A nanobody against a helical face of a YciI family protein

An arginine on a largely helical face of the target, a YciI family protein from Luteolibacter, marked the site, with small hydrophobic residues and several carboxylates around it. The structures were modelled, not measured, so every effect on binding is a prediction.

Target sequence: MQFVLLIIHADPARWNSLTTDQRNEVHEACGVWHQELVDKGVAVHAVGLQAPDTTTVVRQKSGSVIVTDGPFSESKEVIGGFEIIDCASKEEAIAIAGRFPALDAGAVIEVRPTVTGPCKD

Starting nanobody: QVKLQESGGGLVQPGGSLRLSCASSVPLDDIVRMGWYRQAPGKQRELVAGIIGYSYKKYADSVKGRFTISRDDAKNTVFLQMNSLTTEDTAVYYCNAQVLEDLRFRDYWGQGTQVTVSS

Folding the sequences together gives this model.
Amino acid sequence: MQFVLLIIHADPARWNSLTTDQRNEVHEACGVWHQELVDKGVAVHAVGLQAPDTTTVVRQKSGSVIVTDGPFSESKEVIGGFEIIDCASKEEAIAIAGRFPALDAGAVIEVRPTVTGPCKD
Amino acid sequence: QVKLQESGGGLVQPGGSLRLSCASSVPLDDIVRMGWYRQAPGKQRELVAGIIGYSYKKYADSVKGRFTISRDDAKNTVFLQMNSLTTEDTAVYYCNAQVLEDLRFRDYWGQGTQVTVSS
Repeated sequence: MQFVLLIIHADPARWNSLTTDQRNEVHEACGVWHQELVDKGVAVHAVGLQAPDTTTVVRQKSGSVIVTDGPFSESKEVIGGFEIIDCASKEEAIAIAGRFPALDAGAVIEVRPTVTGPCKD
Repeated sequence: QVKLQESGGGLVQPGGSLRLSCASSVPLDDIVRMGWYRQAPGKQRELVAGIIGYSYKKYADSVKGRFTISRDDAKNTVFLQMNSLTTEDTAVYYCNAQVLEDLRFRDYWGQGTQVTVSS
């Protein structure tokens, strides 16, 4: 079963409260977390995203396609990246997300199954 | 159902060391997060040290550099090595495990082990 783990920077105050050394420890631990998913054959794809100020938005307005700079949402909760995983169950996907080290540093993971249907056998 | 049993508490002089053990009734791979908490008389329970997954360890500022959390997967056991103990470390120490059951994280606690630092 495939899931998207959408990684969200939900609490910038918590992240900003960390020292440089603490942030480096979190980043290193997240790298180990990802490598364990790779070693288990669970990791399908992972992408980190640049800061929201690099965003371009494309939308239709009043019959025209328009392009604007900046993030789609004005929210302080910012998508930082995603991991696509292939695992046995939603329970396993949630447990994988629960081990994500940046949860303690202001991150949130949204666990969402893909539109590909389950095996019927 | 996870059962946790702490051991290794006792009376120790200031500057001394103790090693706490927390034996789990389930493999540590089934546990998402483990940690040690402590509660001194008249105070709220506080996190002392935690281990998330296999490698990420967190410590309270008051114990950083003196305490070390570790795990032994073969024994289903998590340890807290406590060095350079002071009277401020006197408390009941509790082992905690967070486990995913029925799509929900549940906390399991041991009974606690007393640590007393006294000259």

Numbering is sequential along each chain, not by an antibody scheme. At the outset, the binder's CDR1 met target Ala95, Gly98, Arg99 and Asp104, CDR2 reached from target Glu36 to Asp104, and CDR3 lay on target Glu91 and Ile94. Every replacement was made in the binder, and each mutant was compared with the reference, the best design up to that point.

1. Ile52 to Val, in CDR2, was probably neutral for predicted binding. Both side chains packed against target Arg99, so the extra carbon of isoleucine seemed dispensable. The starting design remained the reference.

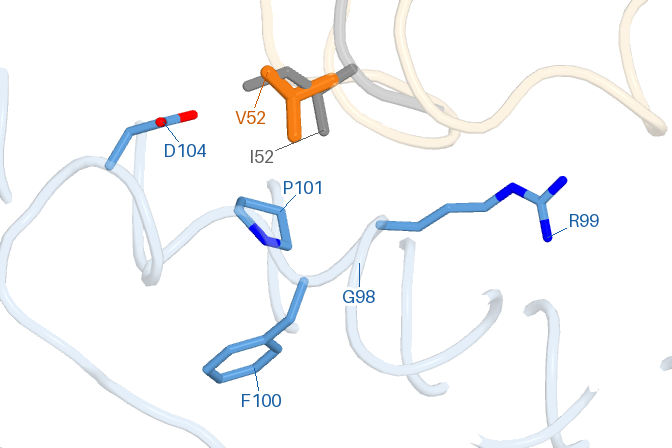
Ile52 to Val near target Arg99 and Pro101, with the old side chain gray, the new one orange and target residues blue. Here and below, any dashes link polar atoms that lie close in one sampled model; the text counts only contacts that most of the models share.

2. Tyr54 to Phe, Leu100 to Ile and Arg106 to Gln left the modelled complex about as stable, and were not kept. Phe54 only grazed target Glu36, where tyrosine had packed. Ile100 retained target Glu91, Ile94 and Ala95, while position 106 had no lasting contact either way. Binder Asp102 gained a backbone hydrogen bond to target Glu91, at the price of bringing like charges together.

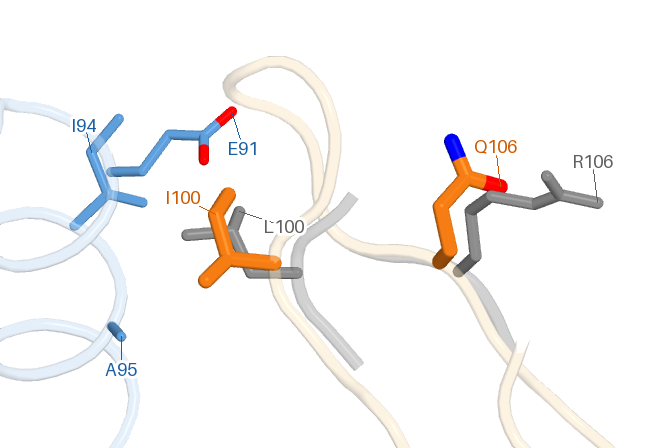
Leu100 to Ile and Arg106 to Gln, with target Glu91, Ile94 and Ala95.

3. For Val32 to Glu, in CDR1, binding was expected to fall. Valine had covered target Ala95, Gly98 and Arg99. Glutamate formed a salt bridge with the arginine but lost Gly98, suggesting that an ion pair was poor compensation for a close hydrophobic fit.

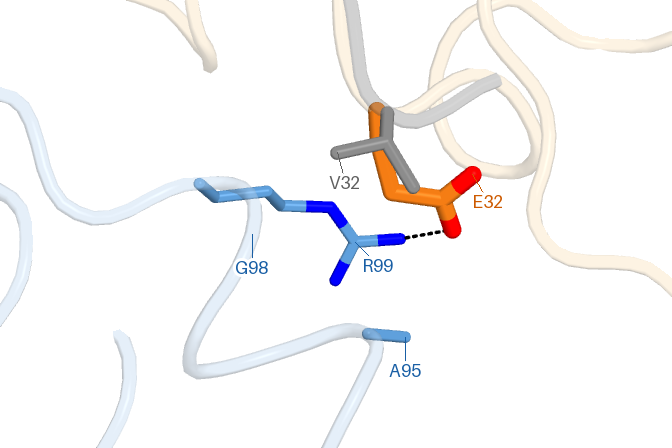
Val32 to Glu beside target Ala95, Gly98 and Arg99.

4. The mutant bearing Lys58 to Asn and Asp102 to His was predicted to engage the target less tightly than the reference. The lysine's salt bridge to target Asp104 became a simple hydrogen bond, while position 102 still only skimmed target Glu91. The lost charge pairing was the likelier cause, though it was not tested alone.

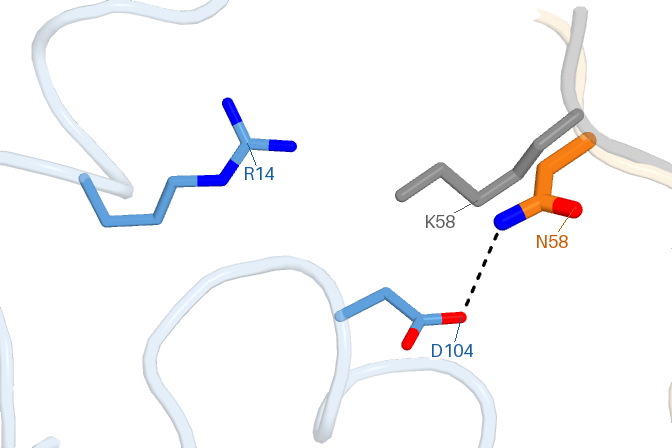
Lys58 to Asn with target Arg14 and Asp104.

5. Following Arg33 to Gln and Ile52 to Pro, computed affinity was far lower, and no reliable pose emerged. Arg33 had paired with target Asp104 and hydrogen-bonded to the backbone of target Gly98; Ile52 had rested on target Arg99. Either the missing charge or a proline distorting the strand could have been responsible.

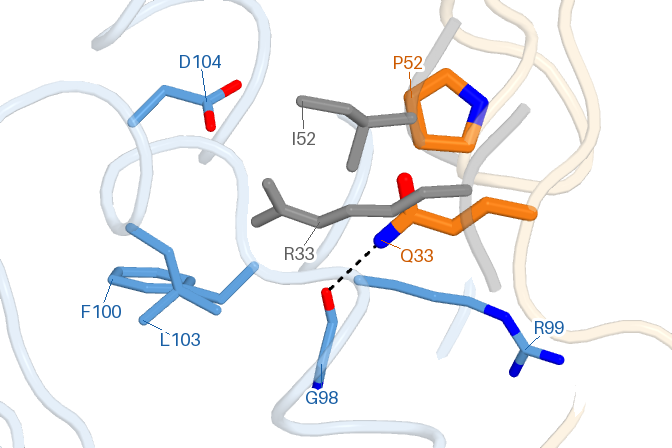
Arg33 to Gln and Ile52 to Pro near target Gly98, Arg99 and Asp104.

6. The Leu100 to Val mutant, altered in CDR3, had stronger predicted binding and became the reference. Valine kept target Glu91, Ile94 and Ala95, while binder Asp102 gained a backbone hydrogen bond to Glu91 and binder Leu103 reached target Lys90. The shorter side chain perhaps let the loop settle, but the same gains had accompanied the neutral second mutant, so contacts alone did not explain the improvement.

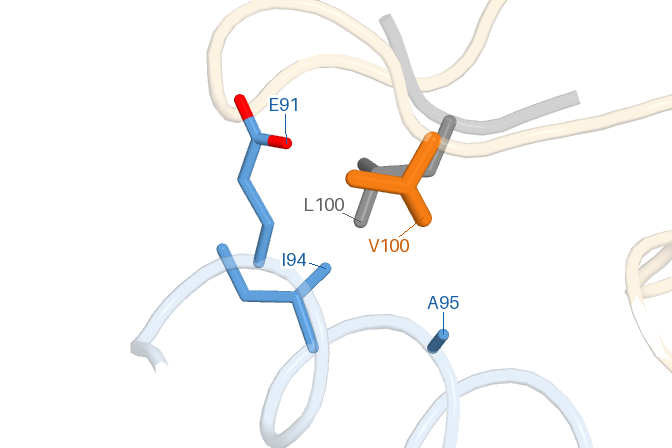
Leu100 to Val against target Glu91, Ile94 and Ala95.

7. Val32 to Tyr with Phe105 to Tyr probably made a much worse binder, one the modelling could not place with confidence. The valine had sat against target Ala95, Gly98 and Arg99, and the phenylalanine against target Ile94 and Gly98. A ring at 32 may have been too bulky, or a hydroxyl at 105 unwelcome.

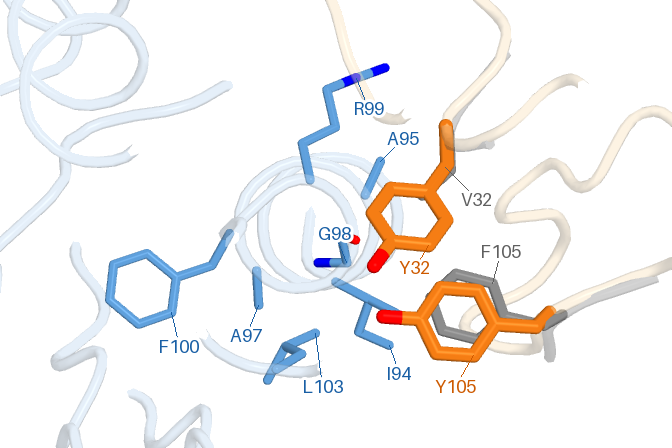
Val32 to Tyr and Phe105 to Tyr, laid onto the earlier design's pose near target Ile94, Ala95 and Gly98.

8. Ile52 to Val, Asp102 to Asn and Phe105 to Ile together stabilized the modelled complex, and all three were carried forward. Asn102 kept the backbone hydrogen bond to target Glu91 without setting two carboxylates side by side, a plausible source of the gain. Val52 still packed on target Arg99, although binder Val32 no longer did, and Ile105 gave up the ring's contacts with target Ile94 and Gly98.

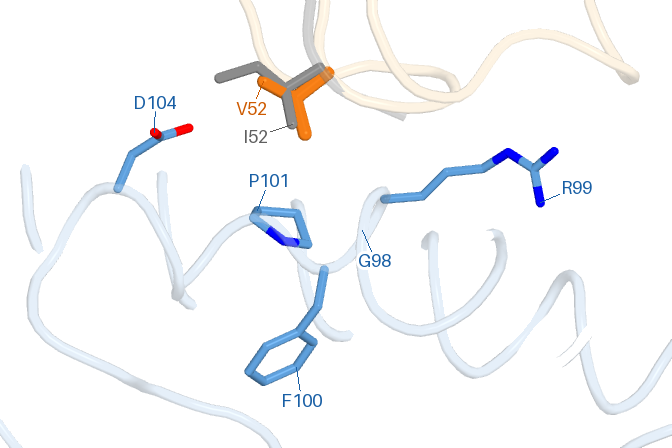
Ile52 to Val beside target Gly98, Arg99 and Pro101.

9. For Ile31 to Gln, Val52 to Thr and Glu101 to Tyr, binding was expected to fall steeply, and the pose became uncertain. Of the old residues, only Val52 had packed properly, against target Arg99; Ile31 had brushed that arginine and Glu101 target Glu91. Making two hydrophobic positions polar may have unsettled the loops.

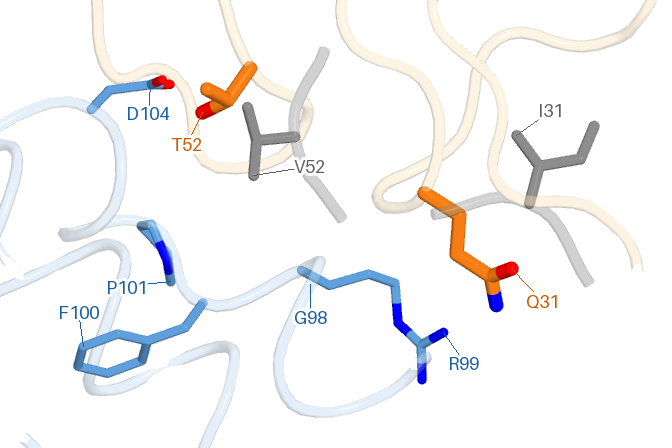
Val52 to Thr and Ile31 to Gln near target Gly98, Arg99 and Pro101.

10. With Arg33 to Ile, Gly53 to Tyr and Tyr56 to Arg, the binder was predicted to hold far less tightly. Ile33 lost both polar links, to target Gly98 and Asp104. Arg56 formed its own salt bridge to Asp104 but left target Val26, and Tyr53 packed on target Arg99. These new contacts apparently could not offset the losses.

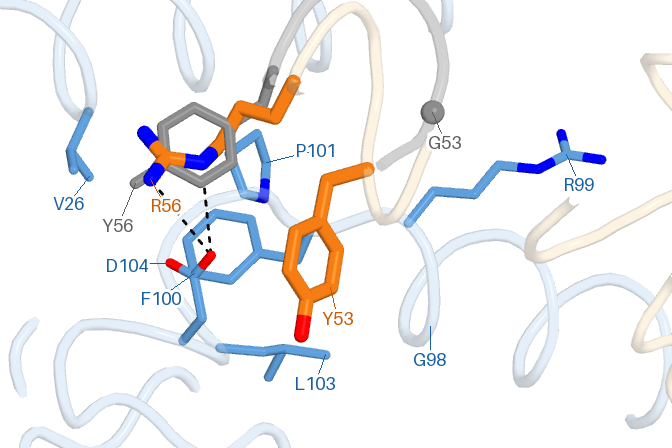
Tyr56 to Arg and Gly53 to Tyr among target Val26, Arg99, Pro101 and Asp104.

11. Computed affinity after Ser55 to Pro and Leu103 to Arg was much lower. The leucine had packed on target Lys90, Glu91 and Ile94, with a backbone hydrogen bond to Glu91. Arginine kept only the Ile94 packing and brought its charge near Lys90, probably a repulsive arrangement. Pro55 packed on target Val32, but binder Tyr54 lost a hydrogen bond to target Lys40.

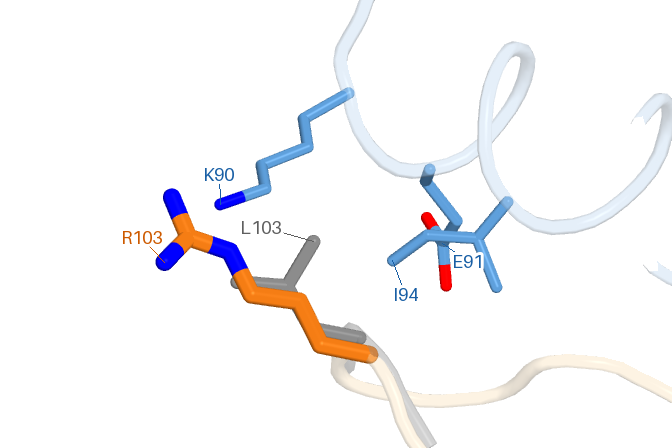
Leu103 to Arg beside target Lys90, Glu91 and Ile94.

12. The mutant with Tyr54 to Phe and Arg106 to Gln was on par with the reference in predicted binding, and was not adopted. The ring stayed on target Glu36 without the hydrogen bond to target Lys40, which therefore seemed worth little. Position 106 again made no lasting contact.

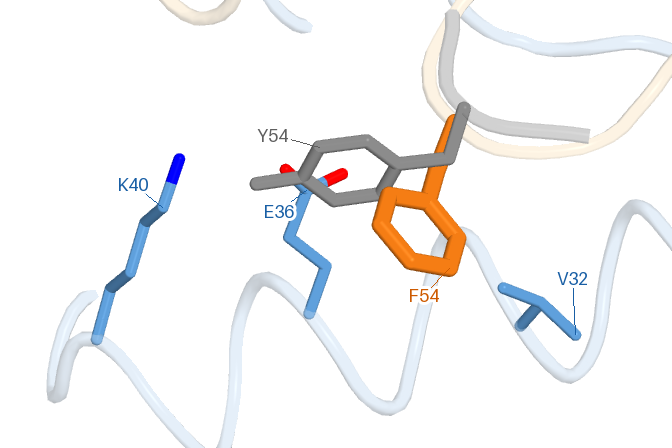
Tyr54 to Phe near target Val32, Glu36 and Lys40.

13. Asp30 to Phe, Ile31 to Leu and Val32 to Thr, all in CDR1, probably gave a worse binder. Phe30 remained marginal, and Leu31 gained a backbone hydrogen bond to target Arg99. Thr32 kept target Gly98 but lost Ala95, consistent with a preference for a nonpolar side chain there.

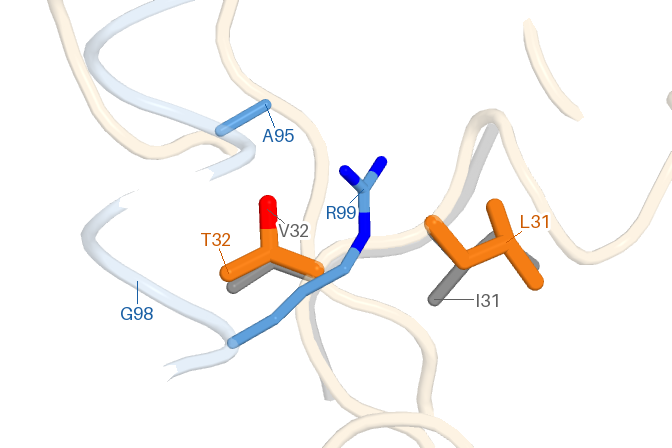
Val32 to Thr and Ile31 to Leu with target Ala95, Gly98 and Arg99.

14. Tyr54 to Ile, Tyr56 to Ser and Leu103 to Tyr strongly destabilized the modelled complex. Tyr56 had spanned target Val26, Ala29, Pro101 and Asp104, whereas serine reached only Pro101, and binder Arg33 lost its bond to target Gly98. Ile54 still packed on target Glu36 and Tyr103 kept the leucine's contacts, so suspicion fell mainly on position 56.

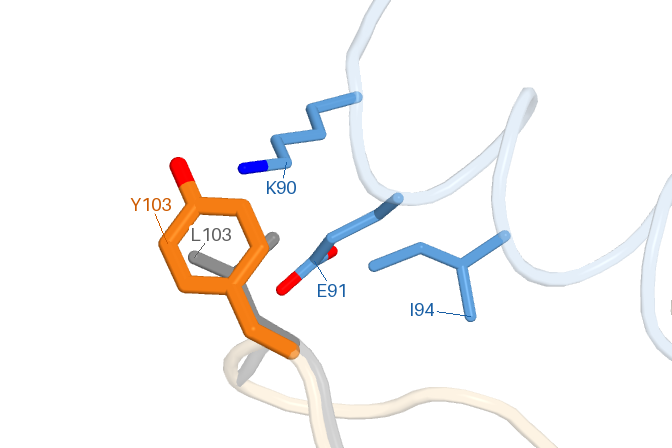
Leu103 to Tyr against target Lys90, Glu91 and Ile94.

15. For Val52 to Ile with Tyr54 to Phe, binding was expected to hold, and the reference stood. Packing on target Arg99 and Glu36 survived, with only the hydrogen bond to target Lys40 lost. Both positions appeared tolerant of close hydrophobic relatives.

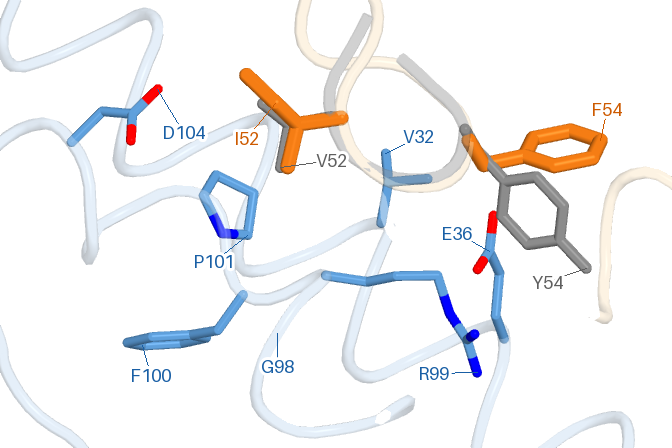
Val52 to Ile and Tyr54 to Phe with target Glu36, Lys40 and Arg99.

16. The binder carrying Val32 to Ile and Tyr56 to Pro was predicted to engage far more weakly. Ile32 preserved the contacts with target Ala95 and Gly98, but Pro56 traded the tyrosine's whole patch for target Glu25. Binder Arg33 also lost both its partners, so removing the ring probably disturbed the neighbouring interface too.

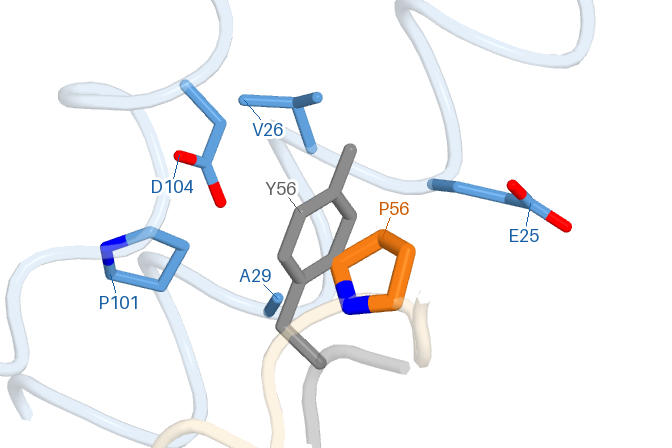
Tyr56 to Pro near target Glu25, Val26, Ala29 and Pro101.

17. Following Asp29 to Tyr and Met34 to Val, computed affinity was higher, and this mutant became the reference. Tyr29 kept the backbone hydrogen bond to target Arg99 and removed a negative charge near target Glu36, which may explain the gain. Position 34 made no steady contact but could have acted through the fold. The hydrogen bonds from binder Arg33 to target Gly98 and binder Tyr54 to target Lys40 both lapsed.

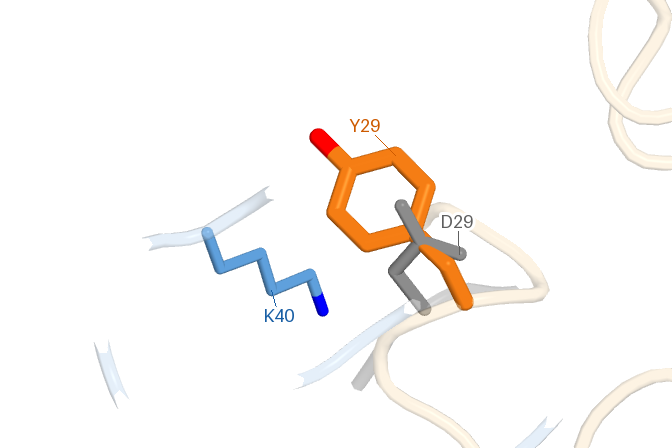
Asp29 to Tyr with target Lys40.

18. The mutant combining Asp30 to Tyr, Ile31 to Asp and Leu103 to Tyr was predicted to bind much more weakly, with no trustworthy pose. Binder residues 30 and 31 had made backbone hydrogen bonds to target Arg99, and altering both may have reshaped CDR1. Tyr103 had preserved the leucine's contacts in an earlier poor mutant, but was never tested alone.

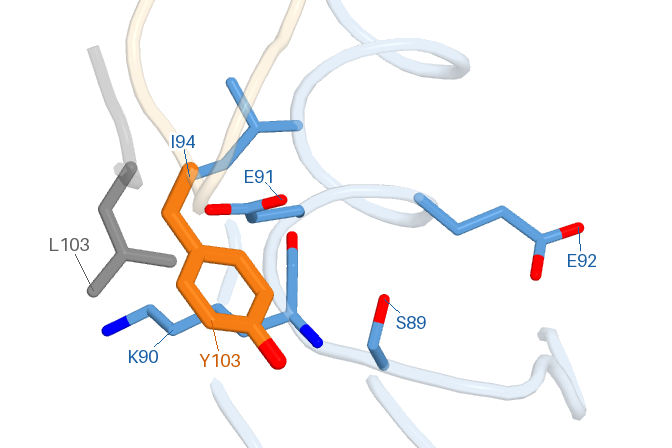
Leu103 to Tyr, laid onto the earlier design's pose beside target Lys90, Glu91 and Ile94.

19. Tyr54 to Arg with Val100 to Ile probably made a worse binder. Arginine exchanged the ring's packing on target Trp33, Glu36 and Arg99 for a salt bridge with Glu36, while Ile100 kept the valine's partners. Binder Tyr29 and Val32 gained contacts with target Arg99, but binder Ile31 lost its hydrogen bond there. Lost aromatic packing was a plausible cause.

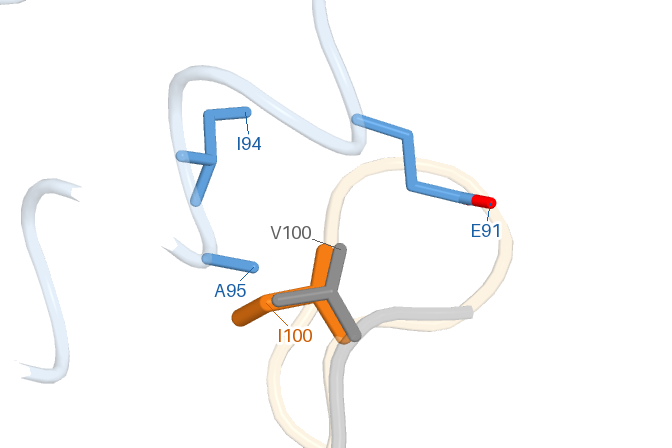
Val100 to Ile against target Glu91, Ile94 and Ala95.

The best design was mutant 17, which carried Asp29 to Tyr, Met34 to Val, Ile52 to Val, Leu100 to Val, Asp102 to Asn and Phe105 to Ile. Its interface was modelled with confidence, and its predicted binding was far stronger than that of the start.

Final nanobody: QVKLQESGGGLVQPGGSLRLSCASSVPLYDIVRVGWYRQAPGKQRELVAGIVGYSYKKYADSVKGRFTISRDDAKNTVFLQMNSLTTEDTAVYYCNAQVVENLRIRDYWGQGTQVTVSS

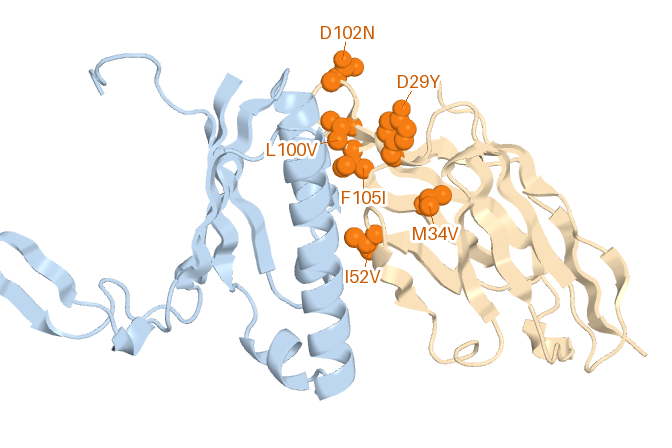
The final complex, with the target pale blue, the binder pale orange and side chains that differ from the start as orange spheres.

The predictions favored a CDR1 whose backbone at 29 to 31 hydrogen-bonded to target Arg99, with a small hydrophobic residue at 32 over target Ala95 and Gly98. They favored positive charges at binder 33 and 58 for target Asp104, an aromatic ring at 54 against target Trp33 and Glu36, and tyrosine at 56 across target Val26, Ala29 and Pro101. In CDR3, valine at 100 and leucine at 103 suited the surface around target Ile94, with neutral asparagine at 102 beside target Glu91.

The things to avoid, mostly inferred from combined replacements, were carboxylates facing target Glu36 or Glu91, a positive charge beside target Lys90, polar or bulky residues at binder 32, and loss of Arg33 or Tyr56. No mutant that traded packing for a new salt bridge was predicted to bind better.